A phenylalanine on a short strand lies at the heart of this site, with hydrophobic neighbours around it and an acidic helix alongside. It belongs to the target, an RNA-binding protein from Oceanispirochaeta, and the binder is a nanobody. All structures here are computed, and every verdict on binding is a prediction from the modelled interface rather than a measurement.

Target sequence: MMNMSLLWKGVCSMSETTVQDVYLGNLSYDISDEDLYEILEQFGPVTDVNHIQKKGIAYVKFAQEEDAEMAIKSLEGVPFLGRKLIMDWAKPKKMSTRK

Starting nanobody: QVQLVESGGGLVQAGGSLRLSCAASGRTYIIYIMGWFRQAPGKEREIVGAINLDTGDTYYADSVRGRVTISRDYAQNTVYLQMNSLKPEDTAVYYCAASSYVFLDYVPNPSIYKYWGQGTQVTVSS

Modelled complex:
């Protein structure tokens, strides 16, 4: 029997298990967290909303990557309280690893 | 919240026409689909038709296709249901409903609509 555990250990450690945040921009300052959940939940479970209201942006976590992808495709450019939504995958945080 | 108010119901003779209105107020920026449902006594609530408020795309149930038209007035957040060639079997309470969904694929399913009007009675006599 081939040594199956040795062959797959590296592959398991390479798995992308975290779902990348979704960025929402160009939000009216009058948008609430409840508004965000209501428009996003049609795509699947939302596990976190980080709404920076004074900047008109939010970072959102979906439980499933597929749901996040569908939300971006479906909502990008859609009017939301008089402004067109900007939606995309959030950019990676600061890339420094020296800390 | 979103409030929906229907109007225009009443008694009409078979073969006649009627136009229902649904005025939306409140958080209207959250809704993208508006639909019309009806419920006759002893029957399940059923879709009549729906409109996507962004694209203008419409859906009509087969039972009413060719006899009804849904339209909207952007300036007043109002959707209309024009019904022609009315039949006694069209007698029902008619409801306006609104959803934050952006796809027409789900519009026959009442569960996607979070906001409902009070209903308006339409009675079609022979």
């Amino acid at each position: 029997m081939m040594n199956m555990s040795l062959l797959w250990k590296g592959v398991c450690s390479m798995s992308e298990t975290t779902v990348q945040d979704v960025y929402l921009g160009n939000l009216s300052y009058d948008i609430s967290d409840e508004d965000l959940y209501e428009i996003l939940e049609q795509f699947g479970p939302v596990t976190d909303v980080n709404h920076i209201q004074k900047k008109g942006i939010a970072y959102v976590k979906f439980a499933q990557e597929e749901d996040a992808e569908m939300a971006i495709k479906s909502l990008e450019g859609v009017p939301f309280l008089g402004r067109k939504l900007i939606m995309d995958w959030a950019k990676p945080k600061k890339m420094s690893t020296r800390k | 919240q979103v409030q929906l108010v229907e109007s225009g119901g009443g008694l009409v003779q078979a073969g006649g026409s009627l136009r229902l209105s649904c005025a939306a107020s409140g958080r209207t920026y959250i809704i993208y689909i508006m639909g019309w449902f009806r419920q006759a006594p002893g029957k399940e609530r059923e879709i009549v038709g729906a409109i996507n408020l962004d694209t203008g795309d419409t859906y009509y149930a087969d039972s009413v296709r060719g006899r009804v038209t849904i339209s909207r007035d952007y300036a007043q957040n109002t959707v209309y249901l024009q019904m022609n060639s009315l039949k006694p079997e069209d007698t029902a309470v008619y409801y306006c409903a609104a959803s934050s969904y952006v796809f027409l694929d789900y519009v026959p399913n009442p569960s996607i609509y979070k906001y409902w009007g009070q209903g308006t009675q339409v009675t079609v006599s022979s």

Residues are numbered sequentially along each chain, not by an antibody scheme. The target's phenylalanine is F80, flanked by V78, P79 and L81, and the helix presents D35, E38, I39 and Q42. The nanobody's CDR1 spans both regions, CDR2 touches target P79, and CDR3 runs along the helix toward target S74 and L75. All mutations are in the nanobody, and each design is compared with the working design, the best so far, which is initially the starting sequence.

## Design 1

Y32→M + V102→L is predicted to diminish binding greatly. Methionine still touches target V78 and adds F80, but cannot make the tyrosine's hydrogen bond to the backbone of target P79. Leucine keeps the valine's contacts and also reaches target S74. The lost hydrogen bond is a plausible cause, though the two mutations are not separated.

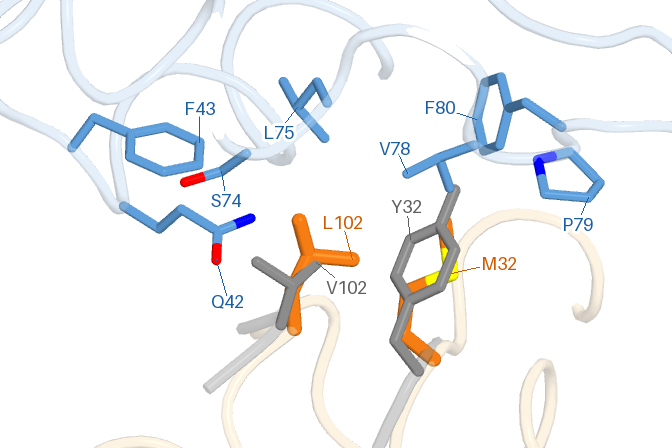
Y32→M + V102→L near target L75, V78, P79 and F80, with old side chains gray, new ones orange and target residues blue. In every panel, a dashed line is a polar contact in that particular model; some don't hold up in repeat predictions, and the text doesn't count them.

## Design 2

R27→N + Y101→I is a far poorer predicted binder. In the working design, R27 forms salt bridges with target D35 and E38, while Y101 rests against target Q42. The variant cannot be placed reliably on the target. Asparagine is short and neutral, so lost charge pairing may contribute.

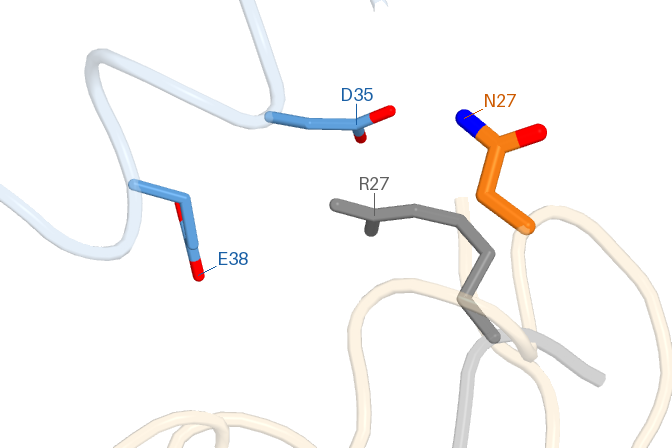
R27→N near target D35 and E38.

## Design 3

With R27→H + S100→T, predicted binding is sharply reduced, and the pose is again uncertain. Histidine lacks arginine's reach and is mostly uncharged. S100 hydrogen-bonds to the backbone of target E38 and, through its own backbone, to target Q42. So close to the helix, threonine's extra methyl group may be hard to fit.

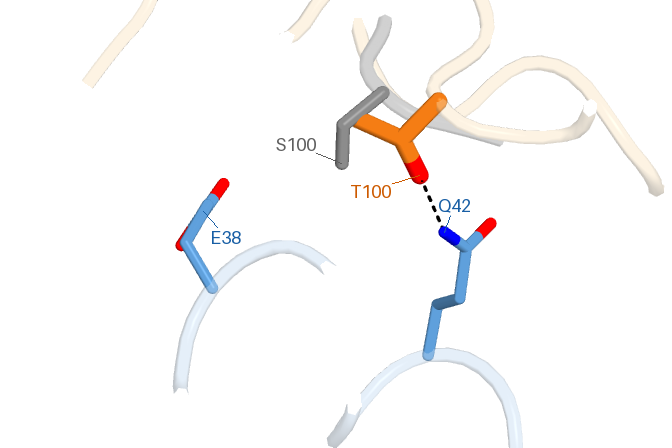
S100→T near target E38 and Q42.

## Design 4

Y29→L + I30→K + D54→L is far inferior by the score, with no dependable model of the complex. Y29 ordinarily lies against target I31, D35, F80 and L81 and hydrogen-bonds to D35, and leucine offers neither its flat face nor its hydroxyl. Lysine puts a charge where I30 meets hydrophobic target I39 and F80. The change at D54, which touches target P79, cannot be judged separately.

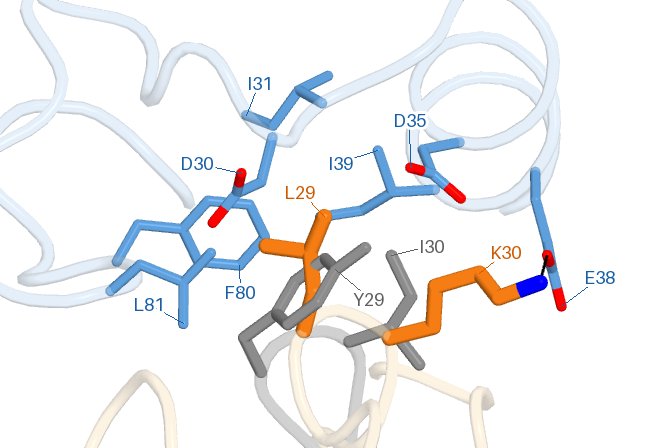
Y29→L + I30→K near target I31, D35, I39, F80 and L81.

## Design 5

Y29→R + Y101→H is predicted to bind much more weakly, and no clear pose emerges. Arginine could in principle pair with target D35, but the rest of Y29's surroundings are hydrophobic and probably suit a ring better. Histidine also shrinks the side chain that rests on target Q42.

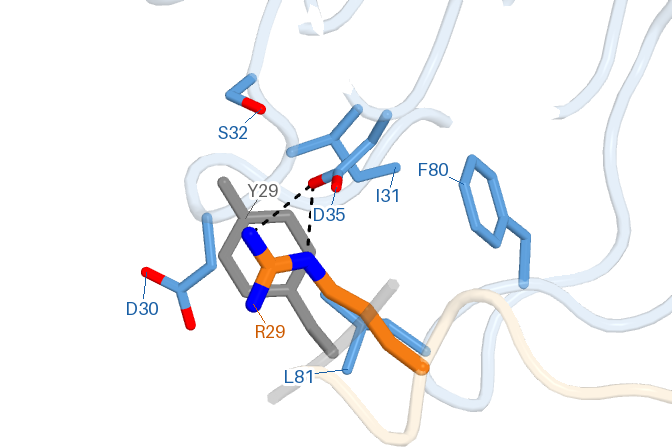
Y29→R near target I31, D35, F80 and L81.

## Design 6

Y29→R + S100→G + V102→P greatly reduces predicted binding and leaves the placement unresolved. Besides the lost ring at 29, glycine removes the hydroxyl of S100. Proline has no backbone NH and restricts the loop just where the backbone of V102 hydrogen-bonds to target Q42.

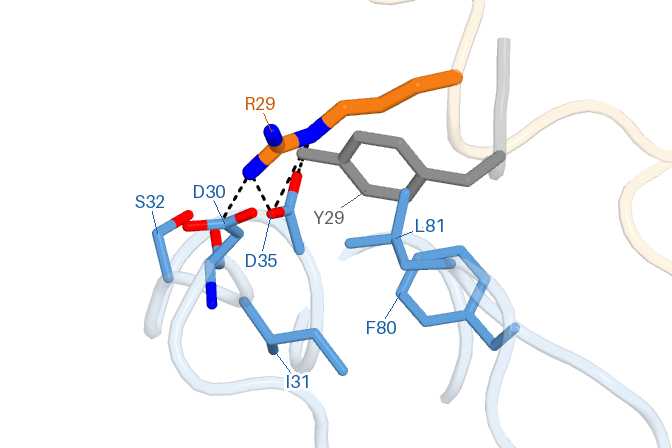
Y29→R beside target D35, F80 and L81.

## Design 7

Y32→F + S100→E + Y115→H makes a much poorer predicted binder, with no trustworthy pose. Phenylalanine lacks the hydroxyl with which Y32 bonds to the backbone of target P79. Glutamate brings a negative charge next to target E38, and histidine may not reach far enough to keep Y115's hydrogen bond to that same residue.

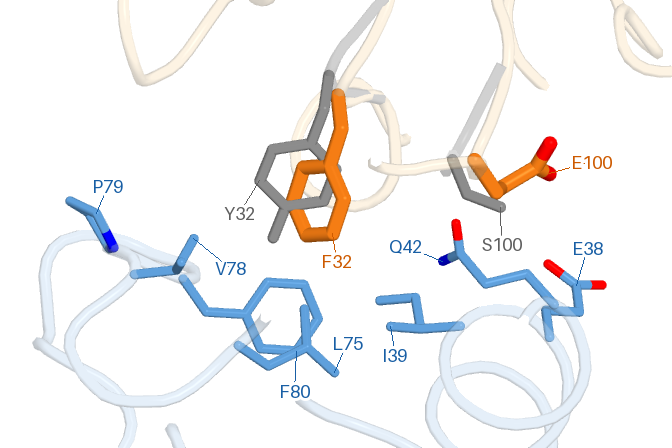
Y32→F + S100→E near target E38, Q42, V78 and P79.

## Design 8

Predicted binding is steeply reduced by Y29→F + Y32→E, and the model settles on no firm arrangement. Phenylalanine keeps the ring at 29, whereas glutamate replaces the ring beside hydrophobic target V78 with a charge. The latter looks more disruptive, although this pair alone cannot show it.

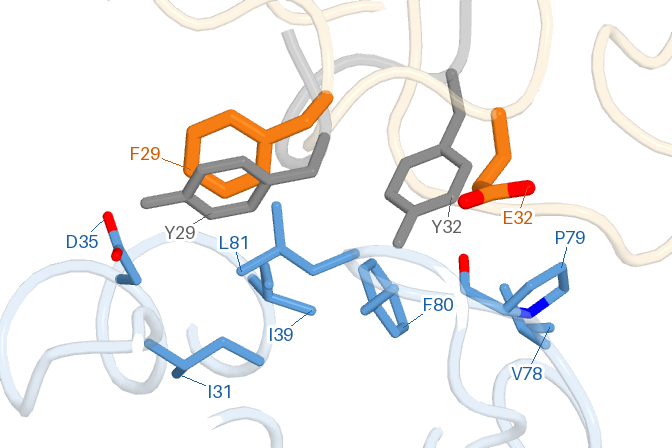
Y29→F + Y32→E near target D35, V78, P79 and F80.

## Design 9

Y29→K + Y101→T is predicted to weaken binding greatly, and its docking is uncertain. Like arginine, lysine could offer a charge to target D35, but its narrow chain probably covers target I31, F80 and L81 poorly. Threonine presents much less surface to target Q42 than Y101 does.

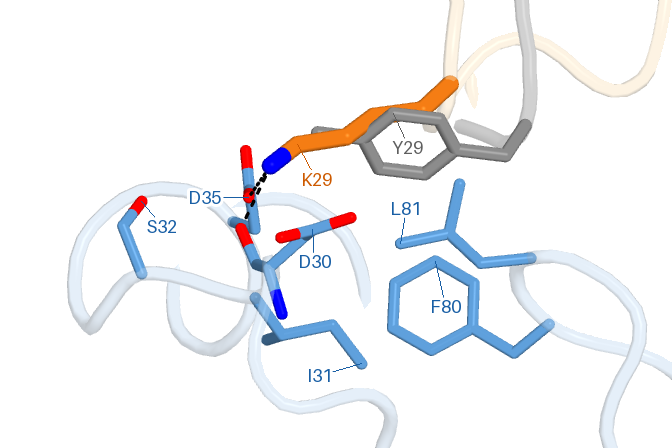
Y29→K near target I31, D35, F80 and L81.

## Design 10

By the score, K114→F + Y115→R is markedly inferior, and no reliable complex is obtained. Both original residues touch target E38, with Y115 hydrogen-bonding to it. The pair still carries one positive charge, which suggests that the placement of each group matters as well as the net charge.

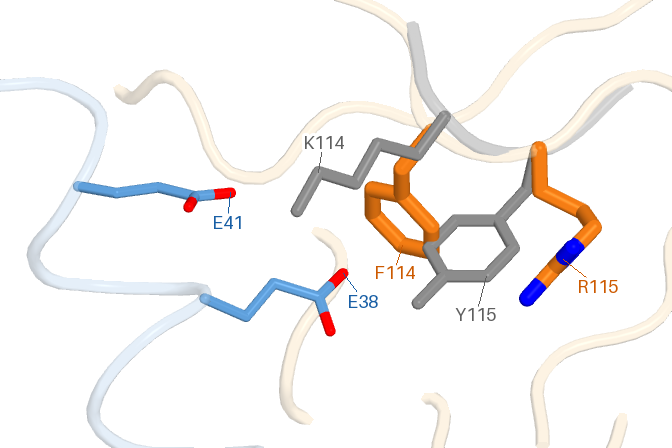
K114→F + Y115→R, laid onto the earlier design's pose, near target E38 and E41.

## Design 11

Y29→S + Y101→E is a far weaker predicted binder whose position on the target remains undefined. Serine retains a hydroxyl but is too short to cover target F80 and L81. Glutamate replaces the ring on target Q42 and may be repelled by the acidic helix.

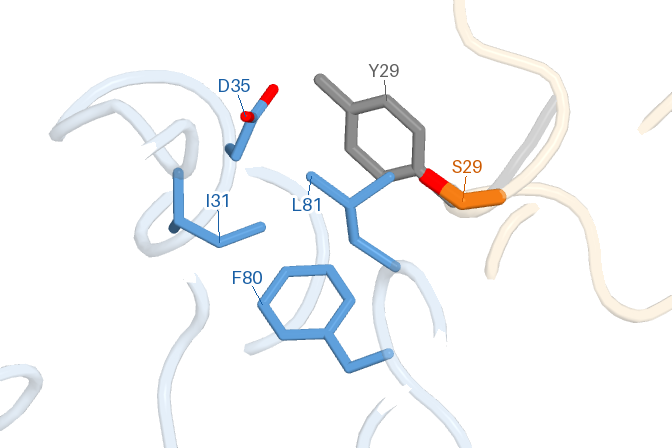
Y29→S, laid onto the earlier design's pose, near target I31, D35, F80 and L81.

## Design 12

Y29→F + I30→V + D105→A is predicted to boost binding, and it becomes the working design. F29 loses the hydrogen bond to target D35 but keeps all the tyrosine's packing partners, so the ring appears to matter more than the hydroxyl. V30 stays against target D35 and E38 while drawing back from I39 and F80. Position 105 has no stable contact before or after, though removing an acid may help near an acidic target.

Elsewhere, nanobody R27 trades its salt bridge with target E38 for a hydrogen bond to the backbone of target D30. Nanobody Q1 gains a hydrogen bond to target E38, and S100 shifts its own from that residue's backbone to its side chain. No single mutation can be credited.

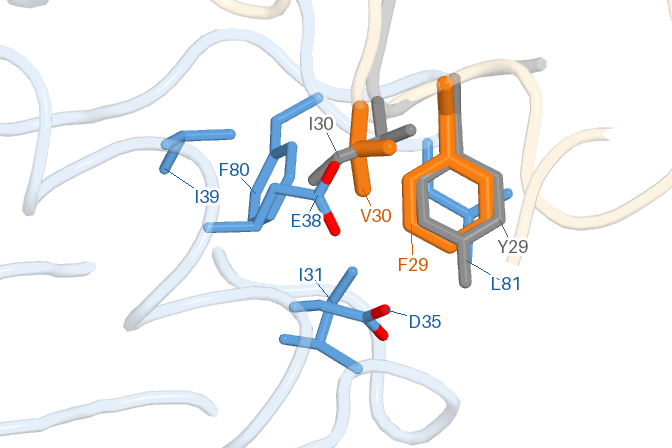
Y29→F + I30→V near target I31, D35, E38, I39, F80 and L81.

## Design 13

With F29→D + S100→G, predicted binding falls far below that of the working design, and the pose is unreliable. Aspartate puts a negative charge beside target D35 and gives up the ring's hydrophobic contacts. Glycine cannot make the serine's side-chain hydrogen bond to target E38.

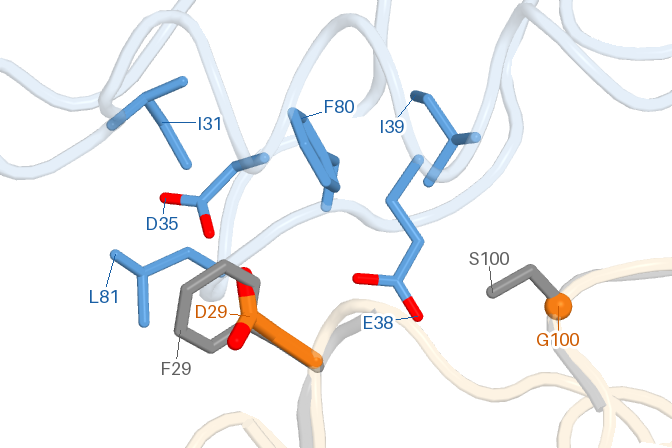
F29→D + S100→G, laid onto the earlier design's pose, near target D35, E38, F80 and L81.

## Design 14

F29→Y + Y32→P is predicted to bind far more weakly and yields no credible placement. Tyrosine at 29 fits in the starting design, so suspicion falls on the proline. It removes the ring that meets target V78 and the hydroxyl that bonds to target P79, and it may distort CDR1.

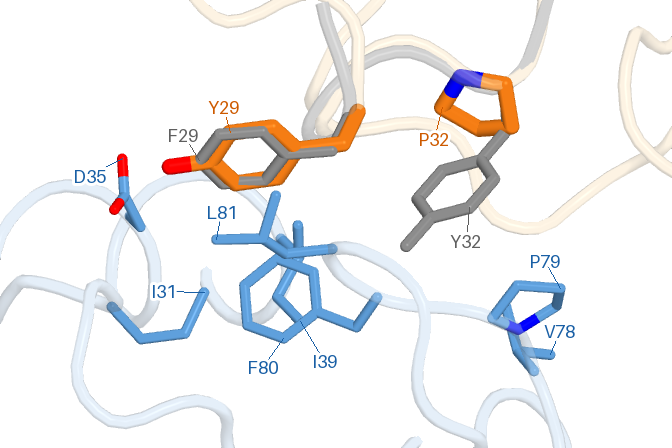
F29→Y + Y32→P, laid onto the earlier design's pose, near target D35, V78, P79 and F80.

## Design 15

I31→V + F103→N is a better predicted binder and is carried forward as the working design. Nanobody position 31 makes no lasting contact with either side chain. F103 lies against target F43 and S74, whereas N103 has no stable partner. The contacts do not explain the gain, but they suggest that the ring at 103 is dispensable.

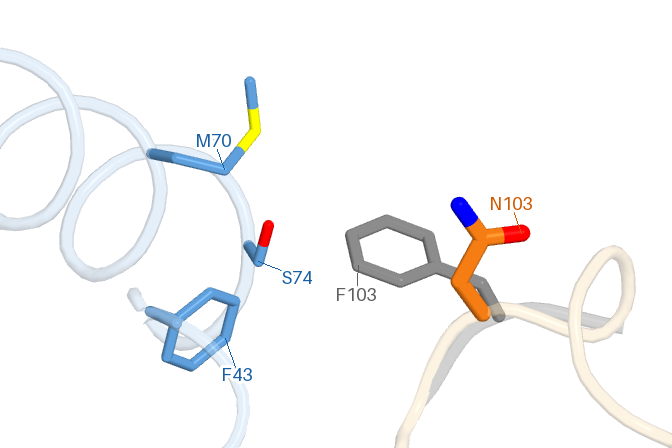
F103→N near target F43, M70 and S74.

## Design 16

R27→L + V30→Y + Y101→N is much inferior by the score, and the nanobody adopts a different pose. R27's salt bridge to target D35 and hydrogen bond to the backbone of target D30 give way to a leucine that only grazes target E38. Y30 touches target D35 and L81 but loses E38 and I39. Position 101 moves from target Q42 to V78 and F80, hydrogen-bonding to the backbone of P79. These new contacts apparently fail to make up for the old arrangement.

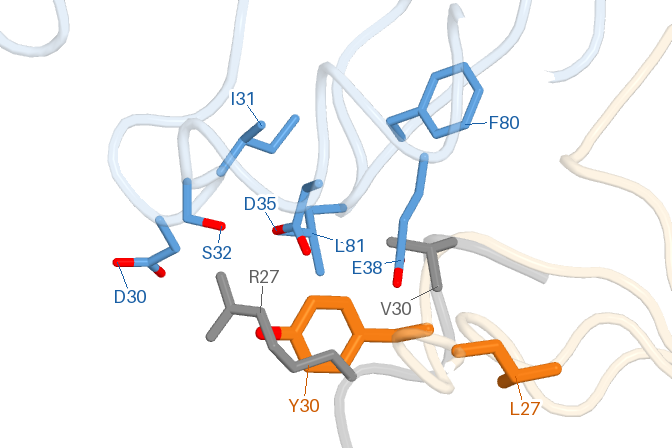
R27→L + V30→Y near target D30, D35, E38 and L81.

## Design 17

With F29→Y + V102→Y, predicted binding is improved, and the pair enters the working design. Y29 keeps the ring's packing and restores the hydrogen bond to target D35. Y102 retains the backbone hydrogen bond to target Q42, and its ring reaches target L75 and V78, which the valine does not touch in the preceding working design. Nanobody R27 regains its salt bridge with target E38, while Q1 loses its contacts with the helix. Added hydrophobic cover and restored polar bonds may both contribute.

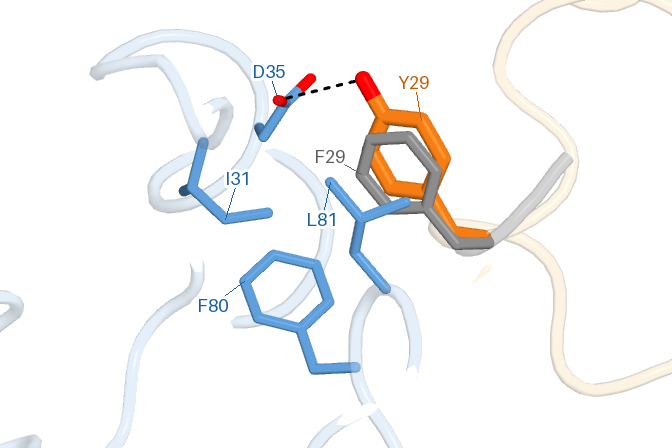
F29→Y near target I31, D35, F80 and L81.

## The final design

Design 17 is the best overall. It is a far better predicted binder than the start, with a confidently modelled interface, and carries I30→V + I31→V + V102→Y + F103→N + D105→A.

Final nanobody: QVQLVESGGGLVQAGGSLRLSCAASGRTYVVYIMGWFRQAPGKEREIVGAINLDTGDTYYADSVRGRVTISRDYAQNTVYLQMNSLKPEDTAVYYCAASSYYNLAYVPNPSIYKYWGQGTQVTVSS

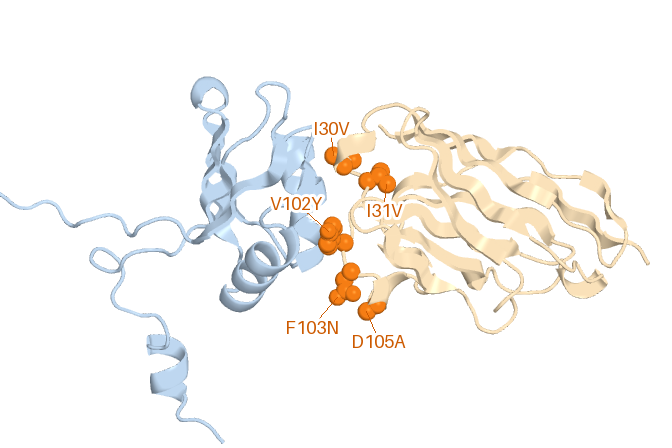
The whole final complex, with the target pale blue, the nanobody pale orange and the side chains that differ from the start as orange spheres.

## What this target wants

Because the mutations come in groups, the preferences at single positions are inferences. On the hydrophobic patch, the predictions favor an aromatic ring at nanobody position 29, covering target I31, F80 and L81. Phenylalanine serves, and tyrosine adds a hydrogen bond to target D35. They also favor a compact aliphatic residue at 30, tyrosine at 32 to meet target V78 and the backbone of P79, and tyrosine at 102 over target L75 and V78.

Along the acidic helix, the predictions favor nanobody R27 paired with target D35 and E38, and K114 and Y115 bonded to E38. A small serine at 100 and tyrosine at 101 lie close to the helix, with the backbones of 100 and 102 hydrogen-bonded to target Q42. Nanobody positions 31, 103 and 105 need no direct contact.

Every design that replaces R27, Y32, S100 or Y101, or removes the ring at 29, is a much poorer predicted binder. The predictions therefore favor keeping these features, and avoiding acidic side chains against the helix, charges on the hydrophobic patch and prolines at 32 or 102.